# Substitutions in a minibinder against a stress-response A/B barrel protein

The target was a stress-response A/B barrel domain-containing protein from Micrococcales.

Target sequence: MIRHVVMFQLTAAADSERAADISQMQERLGSLVGVVPGLKSMSLKPDLGLVEGHWDVVLVSEHDDNAALEAYQAHPAHLEVSAFIKSVTSSDRVAVDYEL

Starting binder sequence: GWLVFPPEAERARERVARLLREAVREAGLEGVRIAVRLDAERDGREPPTVRVKLESRRARAAFQMYLRRVEEEEDEAVRERLRRLIRFFRRFNA

Predicted starting complex, target first:
Amino acid sequence: MIRHVVMFQLTAAADSERAADISQMQERLGSLVGVVPGLKSMSLKPDLGLVEGHWDVVLVSEHDDNAALEAYQAHPAHLEVSAFIKSVTSSDRVAVDYEL
Amino acid sequence: GWLVFPPEAERARERVARLLREAVREAGLEGVRIAVRLDAERDGREPPTVRVKLESRRARAAFQMYLRRVEEEEDEAVRERLRRLIRFFRRFNA
């Protein structure tokens, strides 16, 4: 099993827009479970907002294996969700993939 | 297809690659493959980025940042970003 973790910065400044963008990210990412083969779990959570310099949101997903993760990243449904994420986040990001 | 990047962008990529190799060596990180590449949207809607990748048998981590930020920052600021990536990666590579 592979865990995929990605942290993003939101581009919106207003709290209401940031919250709406987070809600949309959660809904769209969550919709991939049961659609993308080998995707076992998906979550997106906001940072607590208590430490300056922290990333704004964190994505955590779990995949059967590396082949499943690669297929997820190339899957048409994920590409559509990725386009939305790019529309509400900066290009700065950090990611890690690791075995469970 | 592949995007063609100007020579100054390739120099920035090489600079990051050199600083990453130095940071990996400084950290004593063994059994890790590294890669640094440029990326941009073909339509030019997004500024180009530099993507840094660390990979081992147990984990892989990536960090990307705007190319302009790399070009504007001093070596030590870039090194500190790379050190943070290495510290992040080590937590999963143990």
């Amino acid at each position: 099993m592979i865990r995929h973790v990605v942290m993003f910065q939101l581009t919106a400044a207003a709290d209401s827009e940031r919250a709406a963008d987070i809600s949309q990210m959660q809904e769209r990412l969550g919709s991939l479970v049961g659609v993308v083969p080998g995707l076992k779990s998906m979550s997106l959570k906001p940072d607590l907002g208590l430490v300056e310099g922290h990333w704004d949101v964190v994505l955590v997903s779990e995949h059967d294996d590396n082949a499943a993760l690669e297929a997820y990243q190339a899957h048409p449904a994920h590409l559509e969700v990725s386009a939305f994420i790019k529309s509400v986040t900066s290009s700065d990001r950090v990611a890690v993939d690791y075995e469970l | 297809g592949w995007l063609v990047f100007p020579p100054e962008a390739e120099r920035a990529r090489e600079r990051v690659a050199r600083l990453l190799r130095e940071a990996v060596r400084e950290a004593g990180l063994e059994g890790v493959r590294i890669a640094v590449r440029l990326d941009a949207e073909r339509d030019g809607r997004e500024p180009p980025t530099v993507r840094v990748k660390l990979e081992s048998r147990r984990a892989r981590a990536a960090f990307q940042m705007y190319l302009r930020r790399v070009e504007e920052e001093e070596d030590e600021a870039v090194r500190e970003r790379l050190r943070r990536l290495i510290r992040f990666f080590r937590r999963f590579n143990a």

All complexes were computer models, and the binding outcomes drawn from them were predictions, not measurements.

## Helix 3 and the C-terminal end

Round 1 applied F92L to the starting binder, the first template, and the substitution was predicted to weaken binding greatly. In the template, F92 sat in binder helix 3 with its ring against target V96 and Y98. With leucine there, the binder could not be placed reliably on the target. Leucine is hydrophobic but smaller and lacks a flat aromatic face, which suggested that hydrophobicity alone did not satisfy this site.

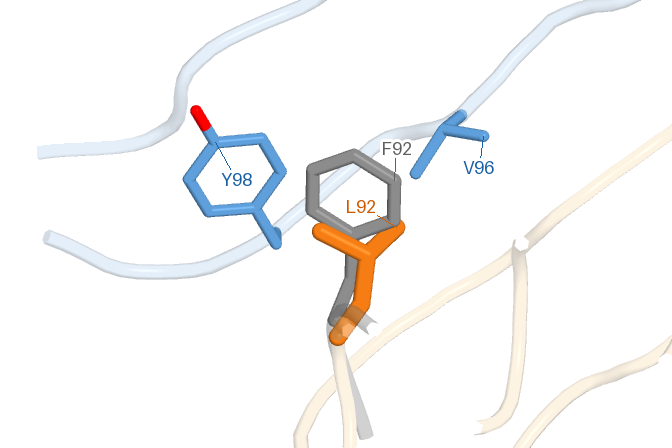
Binder substitution F92L, with the old side chain in gray, the new one in orange, and target V96 and Y98 in blue. The close-ups each come from a single predicted structure, whose polar contacts are dashed; a bond that most other predictions lack is treated as absent in the text.

Round 2 combined G28R with F92N, and the pair was predicted to diminish binding severely. Binder G28 lay in a loop with no consistent target contact, whereas F92N put a small polar amide in place of the ring that had met target V96 and Y98. No dependable binding arrangement emerged. Loss of the ring was the likelier cause, although the two substitutions were not separated, and neither was kept.

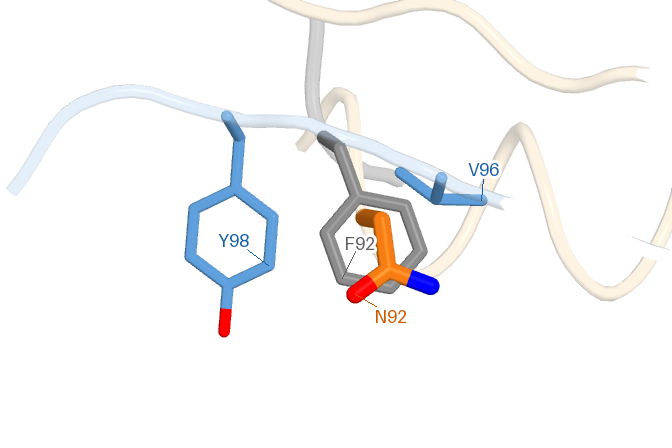
Binder substitution F92N beside target V96 and Y98.

## Strand 3 and the paired target strand

In round 3, A62S and A94R together were predicted to strengthen binding. Binder position 62, in strand 3, formed a main-chain hydrogen bond with target A95 as either alanine or serine. Position 94, the binder's last residue, made no persistent contact before or after. Elsewhere, binder F63 lost its packing against target W55, and binder F88 its packing against target M7. These contacts did not explain the gain, and neither substitution could be credited alone. Both entered the template.

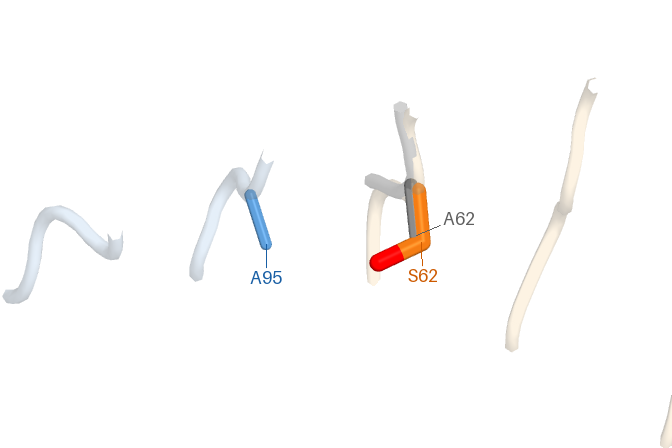
Binder substitution A62S next to target A95.

Q64N, in round 4, was predicted to weaken binding. Binder Q64, also in strand 3, had paired with the main chain of target R93 and hydrogen-bonded to the backbone of target S91. Asparagine preserved the pairing but lost the bond to S91, probably because its amide sits on a side chain one methylene shorter. The template retained glutamine.

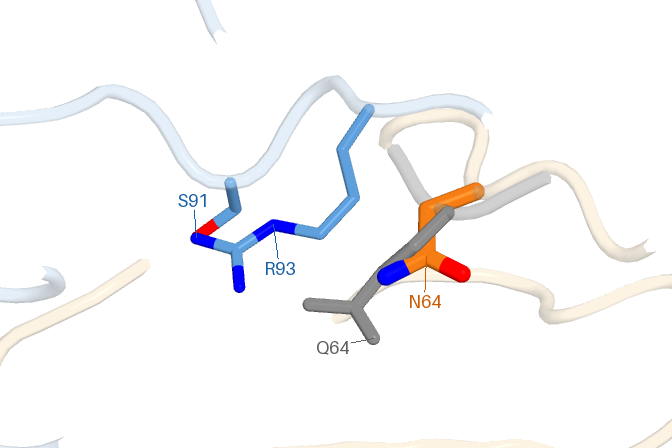
Binder substitution Q64N with target S91 and R93.

Round 5 introduced Y66D, which left predicted binding essentially unchanged. Binder Y66, further along strand 3, had rested against target S91 and hydrogen-bonded to its backbone. Aspartate gave up that packing but formed a hydrogen bond to S91 and a backbone hydrogen bond to target D92. Binder R81 also gained a salt bridge to target D92, and binder F63 again met target W55. The gains may have offset the loss, and Y66 stayed in the template.

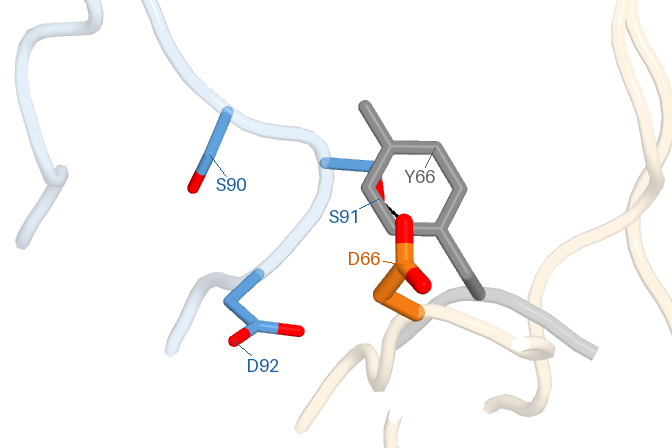
Binder substitution Y66D alongside target S90, S91 and D92.

## Contacts around target V96 to E99

F92Y was predicted to diminish binding in round 6 and was not adopted. Tyrosine lay against target V96 and Y98 just as the binder's phenylalanine had, so the contacts offered no clear explanation. One possibility was that the added hydroxyl fitted poorly, or was costly to remove from water, at this largely nonpolar site.

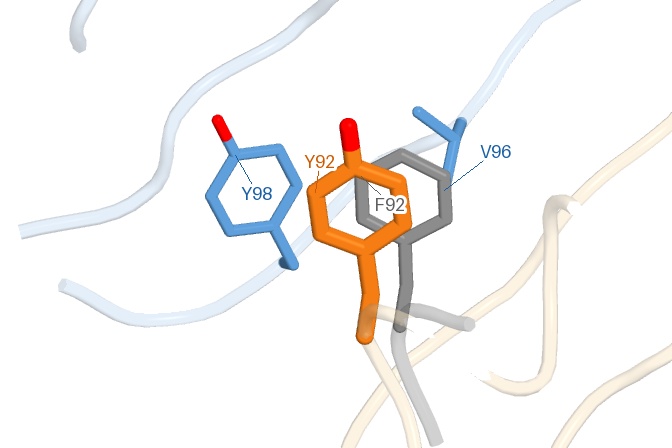
Binder substitution F92Y with target V96 and Y98.

Round 7 paired R58K with F92H, a combination predicted to weaken binding sharply. Binder R58, in a loop, had only grazed target D97, Y98 and E99, while F92 had packed against target V96 and Y98. The variant gave no trustworthy model of the complex. Lysine preserved the charge at a peripheral position, so suspicion fell on the smaller, more polar histidine ring, though this round could not distinguish them. The template was unchanged.

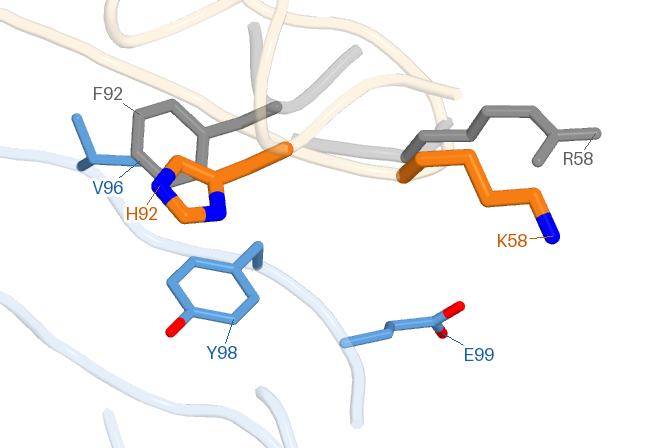
Binder substitutions F92H and R58K near target V96, Y98 and E99.

In round 8, R60N was predicted to diminish binding greatly. Binder R60, in strand 3, had engaged target D97 through main-chain pairing, packing and a salt bridge, and had also hydrogen-bonded to target N66. With asparagine, the binder's position on the target became uncertain. A short neutral amide cannot form the salt bridge and presumably lacked the reach for the other side-chain contacts. R60 was retained.

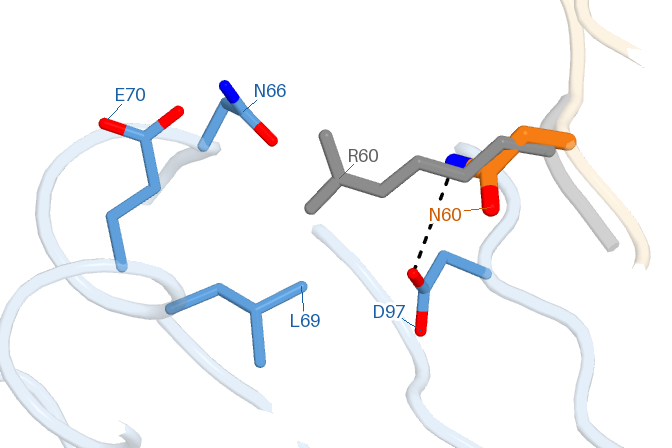
Binder substitution R60N among target N66, L69, E70 and D97.

The substitution in round 9, F92I, was predicted to weaken binding severely and was discarded. Once the binder's ring over target V96 and Y98 was gone, no convincing complex was obtained. Isoleucine is β-branched and less suited to a helix, but the similar result with leucine pointed to the missing aromatic surface as the shared problem.

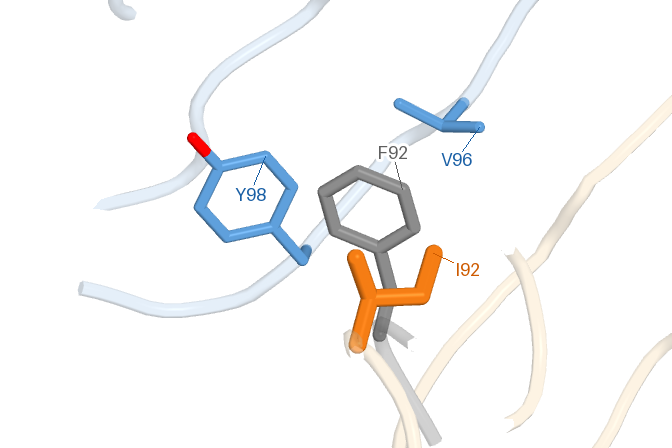
Binder substitution F92I beside target V96 and Y98.

## Strand 3, nearby loops and helix 3

Round 10 tested F63Y, which was predicted to boost binding. In the template, binder F63 on strand 3 had leaned on target V94, whereas tyrosine packed against target W55. Binder Q64 meanwhile lost its hydrogen bond to the backbone of target S91, so that bond was evidently not required in every setting. Contact between the aromatic rings, or a polar tip better suited to the surroundings, might have contributed. Y63 joined S62 and R94 in the template.

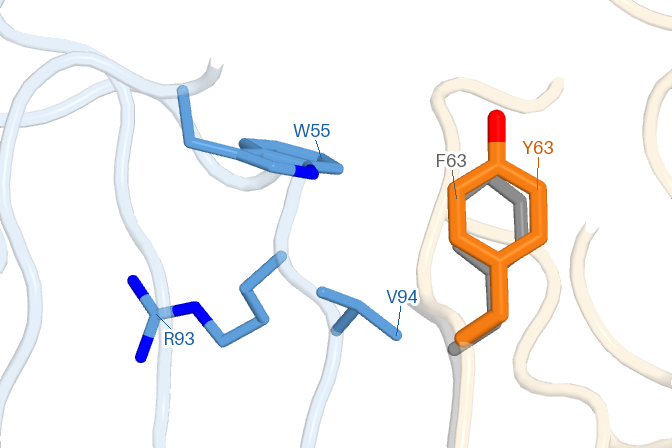
Binder substitution F63Y with target W55, R93 and V94.

R58L made no appreciable difference to predicted binding in round 11. Arginine and leucine at this binder loop position both merely brushed target Y98 and E99. The positive charge therefore seemed to contribute little, despite the acidic residue nearby. The template kept R58.

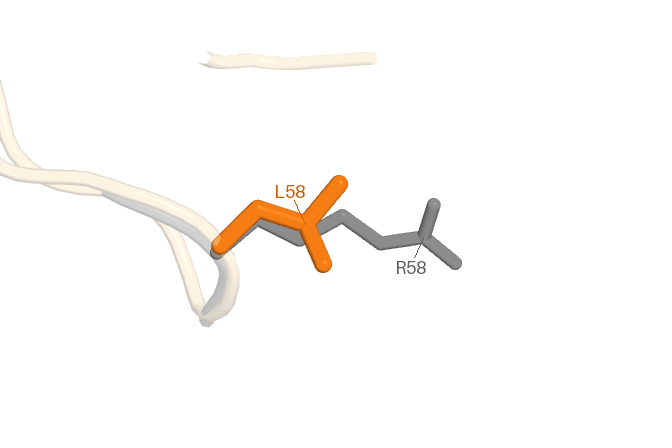
Binder substitution R58L, with no target residue near enough to be drawn.

Together, E46S and F92W were predicted to diminish binding sharply in round 12. Binder E46, in a loop, had made glancing contact with target K86 and S91, and serine kept only the touch on S91. Tryptophan still lay against target V96 and Y98, and binder Q64 regained its bond to the backbone of target S91, so the contacts did not account for the drop. The bulkier indole may have fitted poorly, but an effect of E46S could not be excluded. Neither was carried forward.

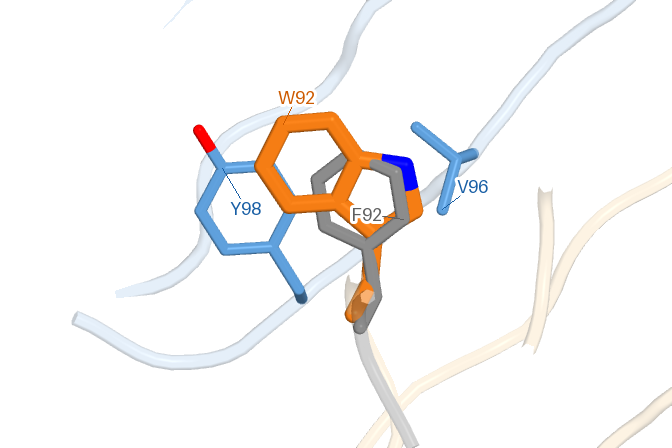
Binder substitution F92W next to target V96 and Y98.

With Y63Q in round 13, predicted binding stayed about level, and Y63 remained in the template. The binder's tyrosine had packed against target W55, while glutamine only skimmed target W55, R93 and V94. This argued against ring packing as the main source of the gain in round 10. Tyrosine and glutamine both carry a polar end that phenylalanine lacks, so a preference for polarity would fit all three variants, although no new hydrogen bond to the target supported the idea.

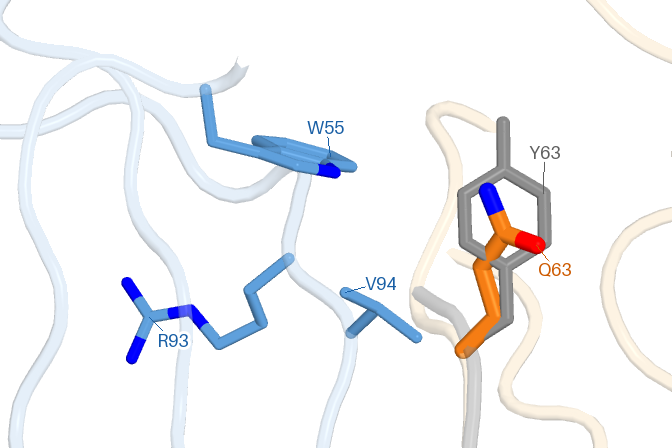
Binder substitution Y63Q alongside target W55, R93 and V94.

Round 14 made the substitution R60K, which was predicted to weaken binding greatly. Lysine maintained the main-chain pairing with target D97 but lost the salt bridge and packing there, along with the hydrogen bond to target N66. Taken with R60N, this implied that a positive charge was insufficient. Arginine's longer reach and flat guanidinium group probably let it engage both target residues at once, and it stayed in the template.

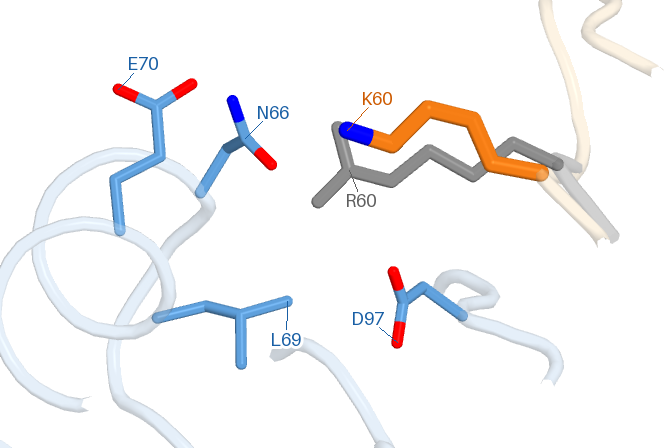
Binder substitution R60K among target N66, L69, E70 and D97.

On its own in round 15, F92H was predicted to diminish binding severely and was rejected. The template's phenylalanine had covered target V96 and Y98, but the histidine variant had no well-defined placement. Histidine alone was thus enough to produce a loss like that of round 7, albeit on a later template, plausibly because its polar ring offered too little hydrophobic surface.

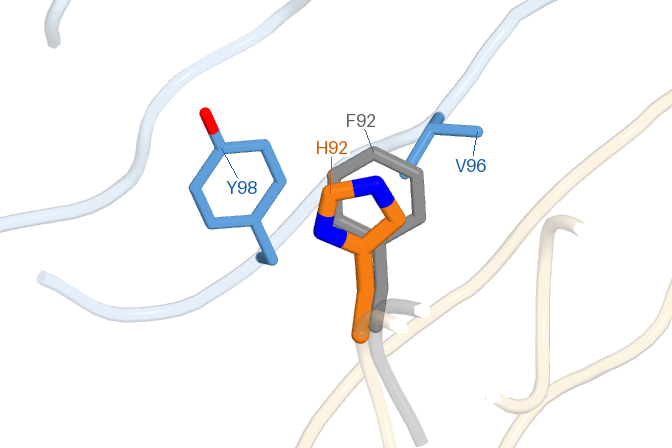
Binder substitution F92H with target V96 and Y98.

In round 16, S62M was predicted to strengthen binding. Methionine kept the binder's main-chain hydrogen bond to target A95 and added packing against target R93 and A95. Binder Q64 also recovered its bond to the backbone of target S91. The long, flexible side chain probably covered the alanine methyl and the aliphatic part of the arginine, surfaces that neither serine nor the original alanine had packed against. M62 was carried forward.

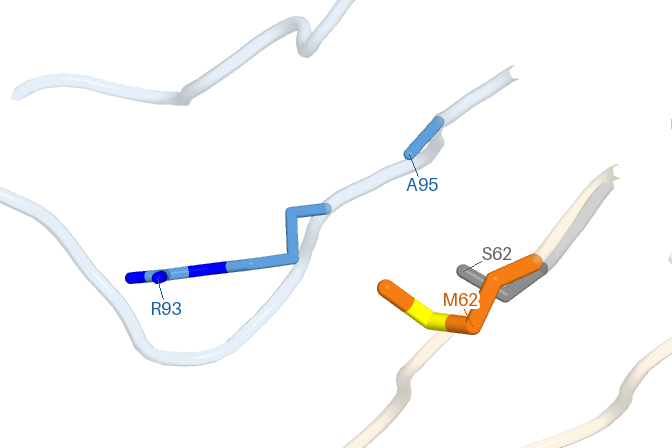
Binder substitution S62M beside target R93 and A95.

## The interface as a whole

The best design of the series differed from the start by A62M, F63Y and A94R. It was predicted to bind far more strongly than the starting binder, and its interface was modeled with confidence.

Final binder sequence: GWLVFPPEAERARERVARLLREAVREAGLEGVRIAVRLDAERDGREPPTVRVKLESRRARAMYQMYLRRVEEEEDEAVRERLRRLIRFFRRFNR

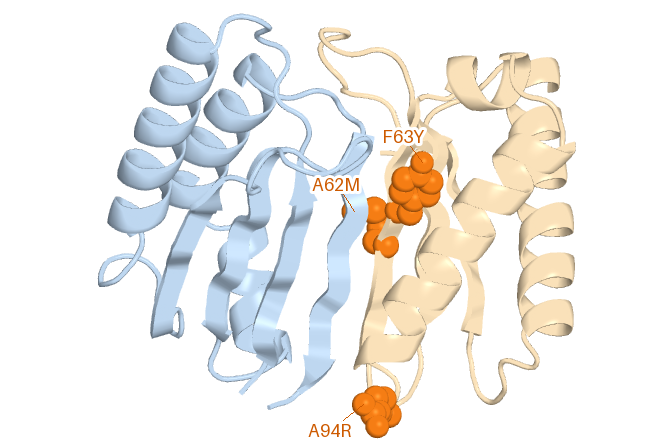
The whole final complex, with the target in pale blue, the binder in pale orange, and side chains that differ from the start as orange spheres.

The predictions favored a binder whose strand 3 paired with the target's strand, joining binder positions 60, 62 and 64 to target D97, A95 and R93 through the main chain. Along this strand they favored arginine at 60 to engage target D97 and N66, methionine at 62 for nonpolar packing, and glutamine at 64 to reach target S91. Binder position 63 preferred tyrosine to phenylalanine but accepted glutamine, position 66 tolerated tyrosine or aspartate, and loop position 58 took arginine or leucine about equally well.

Beside the strand, binder F88 covered target V94 and V96, and binder F92 covered target V96 and Y98. Salt bridges linked binder E41 to target K86 and binder R69 to target D92, while binder E46 hydrogen-bonded to target S91. Binder E41, R69 and F88 were never varied, and positions 46 and 94 never alone, so their individual requirements remained open.

The models argued most clearly against replacing binder R60, even with lysine, and against replacing binder F92, where aliphatic, polar and other aromatic side chains all appeared in variants with weaker predicted binding. Shortening binder Q64 carried a smaller penalty. Overall, the predictions favored keeping those three side chains and adding nonpolar contact from binder position 62.